The target is an anti-sigma factor antagonist from Actinomycetota.

Target sequence (residues cited without a prefix): MKRACDANITLVTADKHLRIDLRTEQDRVVLALHGELDLVGAPLLQSEIESAPVEAAPLIVLDLEDLQFIDSSGLRVILSTHERARERGQGFALTRGSHQVQRLLSIAGVSGHLQILGSPDELLAPGQKG

Starting antibody Fv (heavy chain H: and light chain L:, each numbered sequentially): VH: QVQLVQSGAEVKKPGSSVKVSCRASGGSVSNSRVSWVRQAPGQGLEWMGGIVPPLDFEHYAQKFQGRVTITADASTSTAYMELSSLRSEDTAVYYCARLQYKIDEEDGKVTFEKEYWGQGTLVTVSS VL: AIRMTQSPSSVSASVGDRVTITCRASQSISSYLAWYQQKPGKAPKLLIYSASTLQSGVPSRFSGSGSGTDFTLTISSLQPEDFATYYCQQHYFPTWTFGPGTKVDIK

Modelled complex:
């Protein structure tokens, strides 16, 4: 089903640790993460990843620009989301995040196969799906 | 110079568990990832899983998910691999490998520098 | 899971021969491919990473090339110490995958 309206920003507020701003467009869904993606925040992100708007999107973008902290729990959700997207034929991309977040992703060895965007609205080249 | 020393050979019965240790000595090792790789007699190399000790972040090959646990103790520079519910096809030499790398601060890319391997630990599973 | 294949599975060669081993990935791994050498009873030794970068201390007769799905290890002039089994390994994904190996035997 094709939606005719513009992308909507829906505030999906996680208590105290992680806030997720979900924005739906015809070609993608953008989840902007604020706060901490840790043991408490990871299940909240997982729940949003499994929501209907995200499952329906041809491309999932996690916007890490305002993410202040991420640990192994958060890394596992990012990796599982990428795997789920690939299995479903969806694209998956991240924005770069802070220098601290970038370093963590590189240490974990997950940055090589992940699509990194300069902004959440950057266009993907044809054929570059997750 | 860093050396990886693994625990000694073990003979195990089917259904039991084995825990192999891998200690780094002779130098400072930072920014590293520890992997466990096994090799059955006459067979190729099989990656089992790995851990990044500073992050306490581990992941496993699908084949071993649910049977393998990889941990690390930073205070002793030791990594561990525990494999449960052993069966005869688990007979193999088990290697640990520590991959040192450097992270470029500007673009976050990983540059591999040195890779160290333990001597291997033969685990024999027989009745 | 990504699948890796190697060709040939074995080769008989003489000292001085040029040996070429190929590795193919089931999907693109960019240039994130390593080559390992293993002698019987010994741990594997890293030769090449990122498809073409020689590890420190590896003789220049070893070279690697390729990107995407198709990769090649070349030994330009085989030496006695090069008789071994060679494995490719992708490091594009966090979960490694080794190829099945190529045994290089003395003719």
């Amino acid at each position: 089903m094709k939606r005719a309206c513009d992308a909507n920003i829906t505030l999906v507020t996680a208590d105290k640790h992680l806030r997720i701003d979900l924005r739906t467009e015809q070609d993608r869904v953008v989840l902007a993460l604020h706060g901490e993606l840790d043991l408490v925040g990871a299940p909240l992100l997982q729940s949003e990843i499994e929501s209907a708007p995200v499952e329906a999107a041809p491309l999932i973008v996690l916007d890490l620009e305002d993410l202040q902290f991420i640990d192994s729990s958060g890394l596992r959700v990012i990796l599982s989301t990428h795997e789920r997207a690939r299995e479903r034929g969806q694209g998956f991309a991240l924005t770069r995040g802070s220098h601290q977040v970038q370093r963590l992703l590189s240490i974990a060895g997950v940055s090589g196969h992940l699509q990194i965007l300069g902004s959440p609205d950057e266009l993907l080249a044809p054929g570059q799906k997750g | 110079q860093v050396q990886l020393v693994q625990s000694g050979a073990e003979v195990k019965k089917p259904g039991s568990s084995v825990k192999v240790s891998c200690r780094a000595s002779g130098g400072s090792v930072s920014n590293s990832r520890v992997s466990w790789v096994r090799q059955a007699p006459g067979q190729g190399l099989e990656w089992m899983g790995g851990i990044v000790p500073p992050l306490d972040f581990e992941h496993y090959a699908q084949k071993f998910q649910g049977r393998v646990t990889i941990t690390a103790d930073a205070s002793t520079s030791t990594a561990y691999m525990e494999l449960s519910s052993l069966r005869s096809e688990d007979t193999a030499v088990y290697y640990c490998a520590r991959l040192q790398y450097k992270i470029d601060e500007e673009d976050g890319k990983v540059t591999f520098e040195k890779e160290y391997w333990g001597q291997g630990t033969l685990v024999t599973v027989s009745s | 899971a990504i699948r890796m294949t190697q060709s040939p599975s074995s080769v008989s060669a003489s000292v001085g021969d040029r040996v070429t081993i190929t590795c193919r990935a089931s999907q693109s791994i960019s240039s994130y491919l390593a080559w390992y050498q293993q002698k019987p009873g010994k741990a594997p030794k890293l030769l090449i990473y990122s498809a073409s970068t020689l590890q420190s201390g590896v003789p220049s007769r070893f070279s690697g090339s390729g990107s995407g799905t198709d990769f090649t290890l070349t030994i330009s002039s085989l030496q006695p110490e090069d008789f071994a089994t060679y494995y490719c390994q992708q490091h594009y994904f966090p979960t490694w995958t080794f190829g099945p190996g190529t045994k290089v035997d003395i003719k």

All structures and outcomes below are predictions from a structural model, and none has been measured.

## Mutant 1

H:Arg33→Asn, H:Tyr101→Asp and H:Gly108→Ala are made in the starting design, our first template. There, H:Arg33 grazes Ala108 and Gly109, H:Tyr101 rests on Ile107, and H:Gly108 has no lasting contact.

Placed in the template, the trio shifts predicted binding very unfavorably. No reliable pose emerges, so the cause is uncertain, but a charged aspartate is probably a poor neighbor for hydrophobic Ile107.

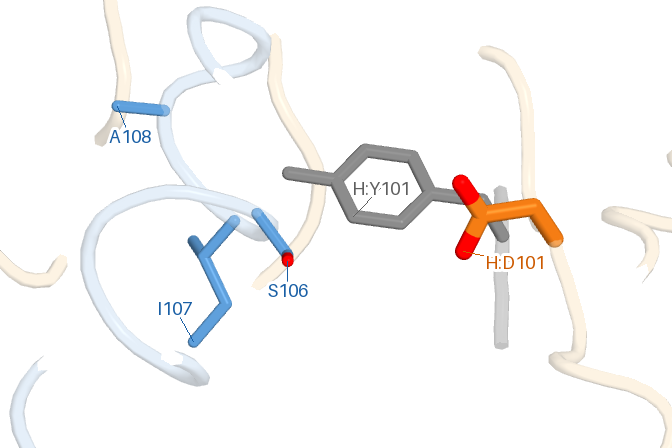
H:Tyr101→Asp, overlaid on the template's pose near Ser106, Ile107 and Ala108, with the old side chain gray, the new orange and target residues blue. Each close-up shows one of several predicted models, with close polar atoms joined by dashes; some don't hold up in repeat predictions, and the text doesn't count them.

## Mutant 2

H:Phe57→Gly removes a ring that lies against Ser72, Leu75, Arg76, Leu79 and Ala108. H:Ile103→Thr alters a contact with Arg103 and Ile107.

All told, this mutant is predicted to bind far more weakly, and its placement is uncertain. Glycine has no side chain and threonine is smaller and more polar than isoleucine, so both plausibly sacrifice hydrophobic packing.

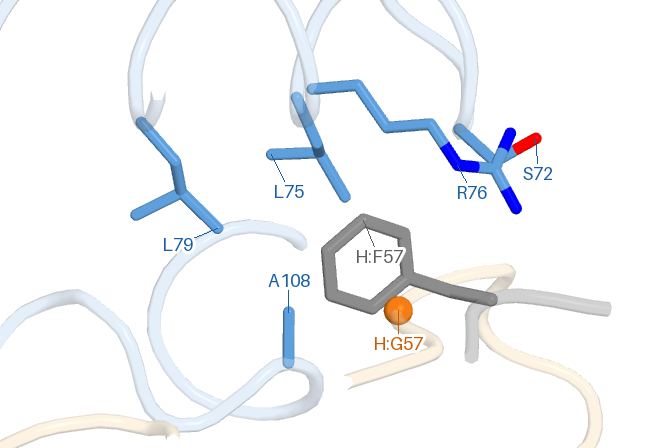
H:Phe57→Gly, overlaid on the template's pose beside Ser72, Leu75, Arg76 and Leu79.

## Mutant 3

H:Ile103→Val trims the side chain touching Arg103 and Ile107. With it come L:Tyr92→Asp, whose tyrosine meets Gly112 and His113, and L:Pro94→Ser, whose proline meets Val110 and His113.

Engineered into the template, these mutations loosen modelled binding. There is no dependable pose to inspect, though all three remove nonpolar surface, which may explain the loss.

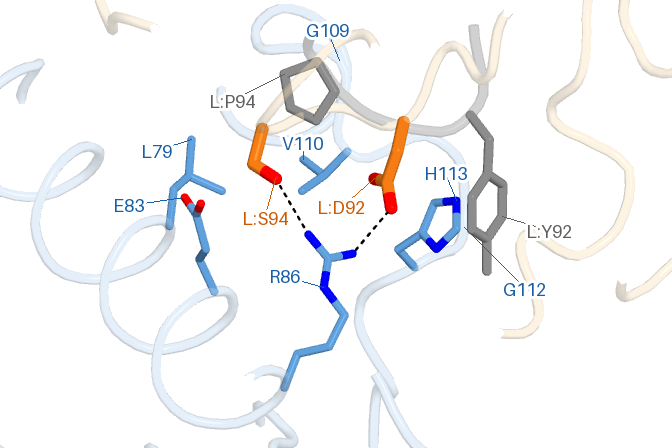
L:Tyr92→Asp and L:Pro94→Ser, with Leu79, Val110, Gly112 and His113.

## Mutant 4

H:Phe57→Gly again takes the ring off the helix bearing Leu75 and Leu79. It is now paired with L:Tyr32→Lys, replacing a tyrosine that lies on Gly112.

The pair is expected to leave the binder much less able to bind, and no clear pose results. Both mutants lacking H:Phe57 fare badly, which suggests the ring matters, although neither isolates it.

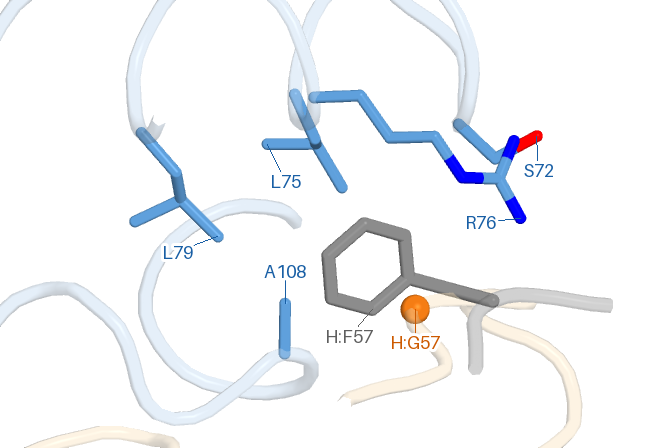
H:Phe57→Gly, superimposed on the template's pose near Leu75, Arg76, Leu79 and Ala108.

## Mutant 5

H:Tyr101→Lys and H:Ile103→Asn change two CDR-H3 residues that press on Ile107. H:Ile103 also reaches Arg103.

Adding them should make binding far weaker, according to the model. The new contacts cannot be trusted, but polar side chains probably cover Ile107 poorly, and lysine may be repelled by Arg103.

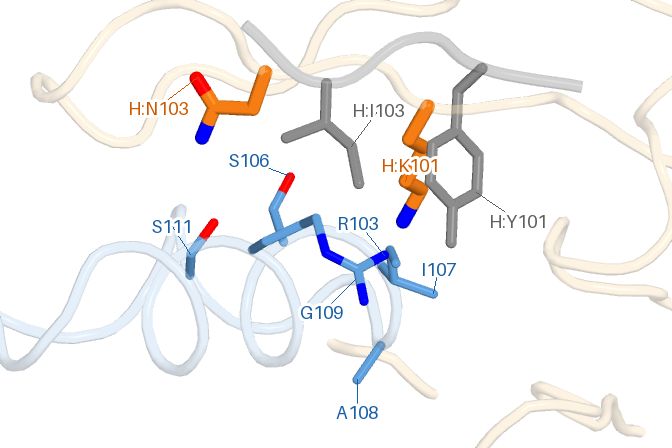
H:Tyr101→Lys and H:Ile103→Asn, with Arg103, Ser106 and Ile107.

## Mutant 6

This mutant combines H:Leu55→Tyr, H:Asp56→Thr and L:Tyr92→Gly. The leucine nestles among Leu104, Ile107 and Ala108, the aspartate brushes Ser72 and Arg76, and L:Tyr92 covers Gly112 and His113.

In the template, the three move computed binding sharply in the unfavorable direction, with no settled pose. Tyrosine may be too bulky for the leucine's niche, while glycine gives up a light-chain ring.

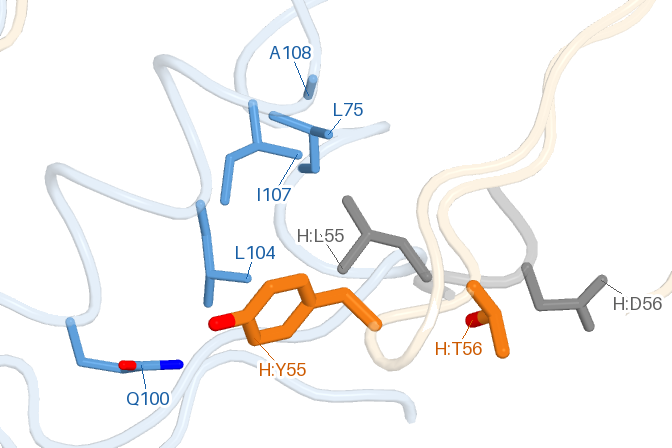
H:Leu55→Tyr and H:Asp56→Thr, with Leu75, Leu104, Ile107 and Ala108.

## Mutant 7

H:Leu55→Ile reshapes the side chain facing Leu104, Ile107 and Ala108. H:Gly108→Tyr adds a ring at a CDR-H3 position that makes no consistent contact.

Overall, the mutant is predicted to bind more strongly, and it becomes the template. H:Ile55 keeps the leucine's partners. H:Tyr108 lies against His99, Gln102 and Arg103, hydrogen-bonds to His99 and makes a backbone hydrogen bond with Ser106, although H:Ile103 loses Ile107. The new patch is the likelier source of the gain, but the two mutations are not tested separately.

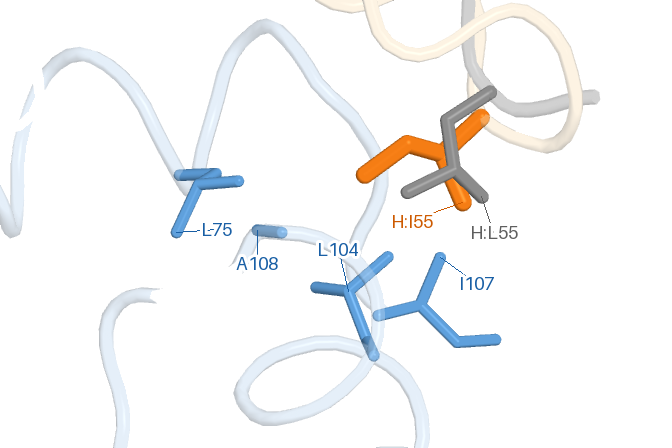
H:Leu55→Ile, with Leu75, Leu104, Ile107 and Ala108.

## Mutant 8

H:Arg33→Tyr replaces a residue skimming Ile107, Ala108 and Gly109. H:Glu105→Gly removes a side chain that leans on Arg103 and forms a salt bridge with it.

Built into the template, the pair roughly preserves predicted binding and is not carried forward. The pose shifts: H:Tyr33 meets Val110, H:Tyr101 moves from Ile107 to Val110, H:His59 reaches Ser111, and H:Ile103 regains Ile107. This packing may offset the lost salt bridge.

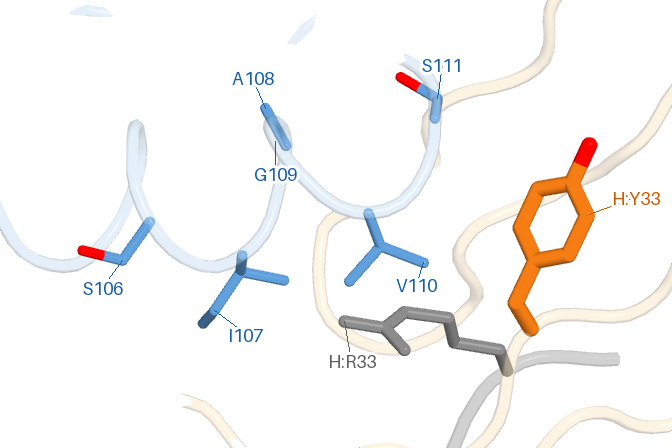
H:Arg33→Tyr, with Ile107, Ala108, Gly109 and Val110.

## Mutant 9

H:Glu58→Asp shortens the acid that forms a salt bridge with Arg76. H:Glu106→Ser changes a residue with no stable target contact.

The model suggests this leaves the binder better able to bind, and both mutations join the template. H:Asp58 keeps the salt bridge and adds a backbone hydrogen bond with Arg76, while H:Ile103 returns to Ile107. The shorter acid may draw CDR-H2 closer. H:Ser106 still has no steady partner, but could help indirectly.

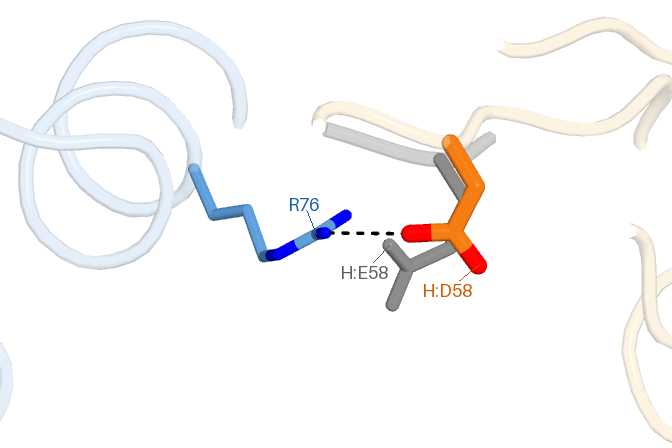
H:Glu58→Asp beside Arg76.

## Mutant 10

H:Ile103→Val, H:Glu105→Ala and H:Tyr108→Leu all shrink CDR-H3 side chains. The isoleucine touches Ile107, the glutamate pairs with Arg103, and the tyrosine spans His99, Gln102, Arg103 and Ser106.

Adding all three is expected to make binding much weaker. Valine only grazes Arg103 and Ile107, alanine loses the salt bridge, and leucine touches just His99, without hydrogen bonds. Together they appear to loosen the loop's hold on this helix.

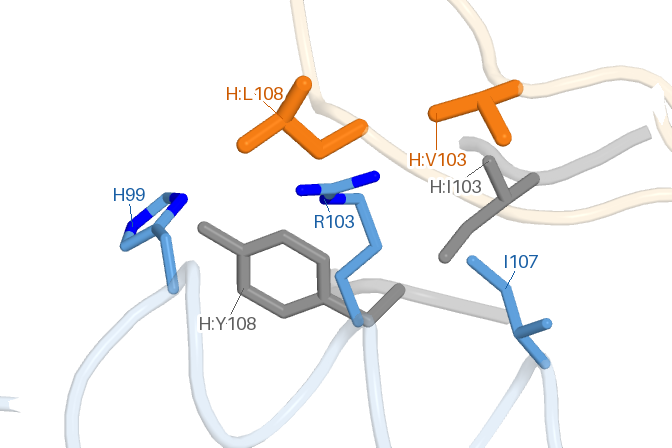
H:Tyr108→Leu and H:Ile103→Val near His99, Arg103 and Ile107, with the template overlaid on the new pose.

## Mutant 11

Here the mutations are H:Val52→Arg, H:Asp58→Ser and L:Tyr32→Ala. The valine sits on Ile107, the aspartate bonds with Arg76, and the tyrosine covers Gly112.

Placed in the template, they shift modelled binding strongly for the worse, leaving no credible pose. A long, charged arginine probably fits badly against Ile107, and serine cannot form a salt bridge.

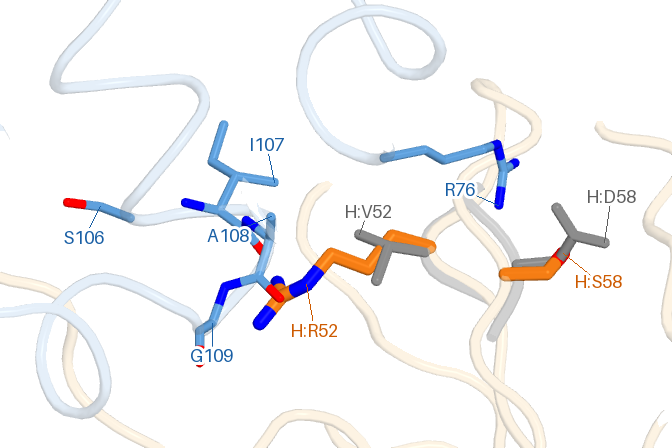
H:Val52→Arg and H:Asp58→Ser, overlaid on the template's pose near Arg76, Ile107 and Ala108.

## Mutant 12

H:Phe57→Trp enlarges the ring on Ser72, Leu75, Arg76 and Leu79. L:Tyr32→Leu replaces the one on Gly112.

On balance, the mutant is predicted to bind about as well, and the template stays unchanged. Tryptophan keeps the old partners and extends to Ala108 and Val110, while L:Leu32 loses steady contact. A gain and a loss may cancel, or both may be minor.

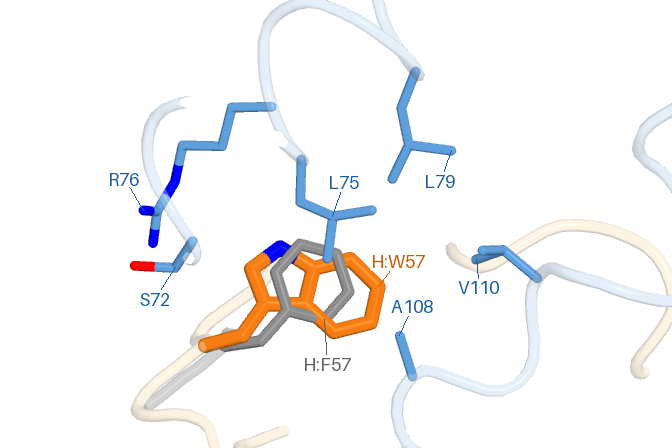
H:Phe57→Trp, with Ser72, Leu75, Arg76, Leu79, Ala108 and Val110.

## Mutant 13

H:Val52→Ala shortens a side chain on Ile107, and H:Asp58→Ile removes the charge facing Arg76.

Engineered into the template, the pair loosens predicted binding. H:Ile58 keeps the backbone hydrogen bond but not the salt bridge, H:Ala52 hardly reaches Ile107, and H:Ile103 slips off it. L:Tyr92 gains packing with His82 and hydrogen bonds with Arg86 and His113, apparently too little to compensate.

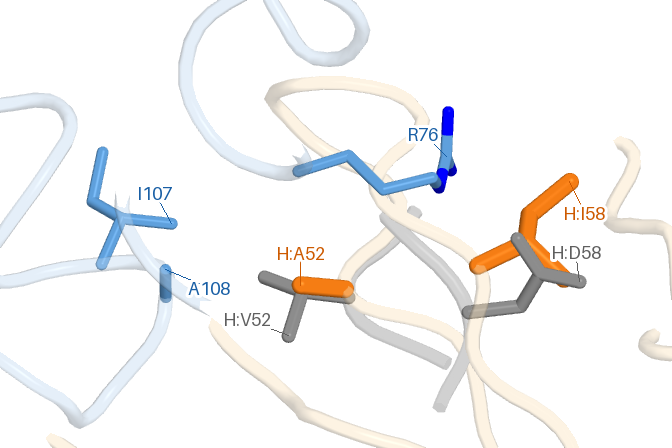
H:Asp58→Ile and H:Val52→Ala, with Arg76, Ile107 and Ala108.

## Mutant 14

H:Ile55→Leu restores the original residue beside Leu104, Ile107 and Ala108. H:Tyr108→Asn replaces the ring lying along His99, Gln102 and Arg103.

These changes are expected to leave the binder far less able to bind. Leucine keeps the same partners. Asparagine retains the hydrogen bonds and touches His99 and Arg103, but loses Gln102. Elsewhere, a backbone hydrogen bond between H:Asp56 and Ser72 disappears, and one forms between L:Tyr92 and His113. Such modest changes do not fully explain the drop, though the ring's broad surface may matter.

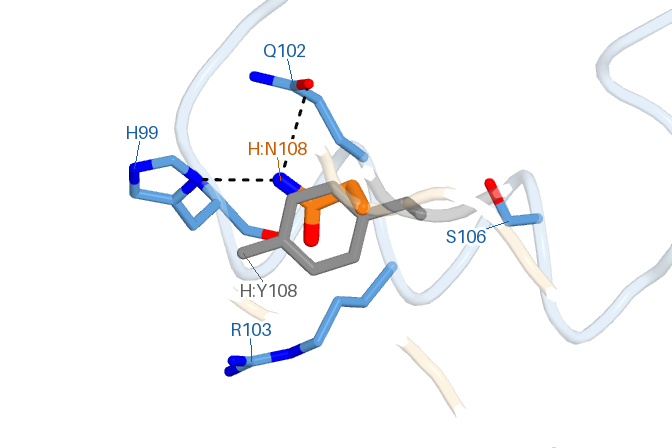
H:Tyr108→Asn, with His99, Gln102, Arg103 and Ser106.

## Mutant 15

H:Tyr101→Ile and H:Val110→Glu replace residues resting on Ile107 and Ser106, respectively. L:Pro94→Leu replaces one that only just reaches Leu79 and Val110.

Adding the three should make binding tighter in the model, and they are kept. H:Ile101 stays on Ile107, L:Leu94 settles against Leu79 and Val110, and H:Glu110 merely brushes Ser106, Gly109 and Ser111. H:Val52 also gains Ala108, H:Pro54 gains Ile107, and H:Ile103 gains Ser106. Closer hydrophobic packing is a plausible cause, though no single mutation can take the credit.

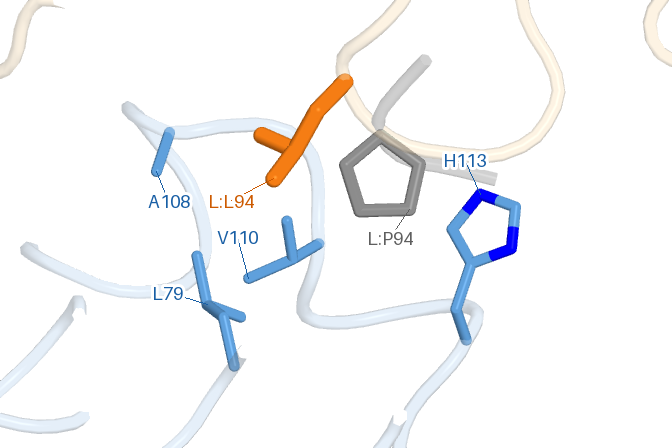
L:Pro94→Leu, with Leu79, Ala108, Val110 and His113.

## What the target wants

Mutant 15 is the best design, predicted to bind far better than the start. It carries H:Leu55→Ile, H:Glu58→Asp, H:Tyr101→Ile, H:Glu106→Ser, H:Gly108→Tyr, H:Val110→Glu and L:Pro94→Leu.

Final sequence: VH: QVQLVQSGAEVKKPGSSVKVSCRASGGSVSNSRVSWVRQAPGQGLEWMGGIVPPIDFDHYAQKFQGRVTITADASTSTAYMELSSLRSEDTAVYYCARLQIKIDESDYKETFEKEYWGQGTLVTVSS VL: AIRMTQSPSSVSASVGDRVTITCRASQSISSYLAWYQQKPGKAPKLLIYSASTLQSGVPSRFSGSGSGTDFTLTISSLQPEDFATYYCQQHYFLTWTFGPGTKVDIK

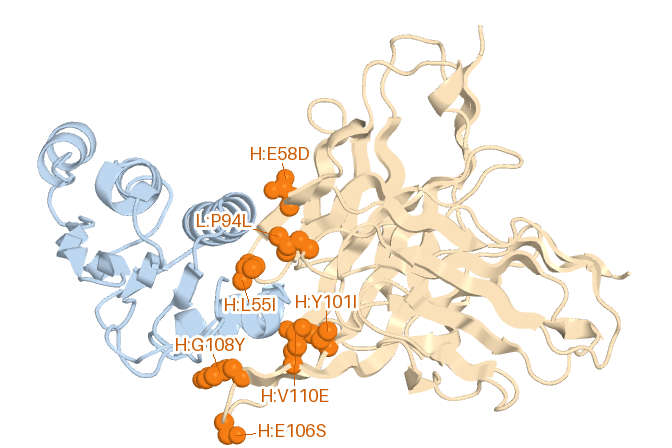
The final complex, with the target pale blue, the binder pale orange and side chains that differ from the start as orange spheres.

The predictions favor a hydrophobic center. H:Val52, H:Pro54, H:Ile55, H:Ile101 and H:Ile103 surround Ile107, while an aromatic ring at H:57 covers Leu75 and Leu79. L:Phe93 and L:Leu94 extend the packing over Leu79 and Val110, and light-chain rings meet His113.

Around that center, they favor acids opposite the target's arginines, with H:Asp58 at Arg76 and H:Glu105 at Arg103, although mutant 8 suggests the latter is replaceable. They also favor tyrosine at H:108, which offers the His99 region both surface and hydrogen bonding.

They disfavor charged or polar replacements at H:52, H:101 and H:103, loss of the acid at H:58, and removal of the rings at H:57, H:108 and L:92. Because every mutant combines several changes, each of these preferences remains an inference.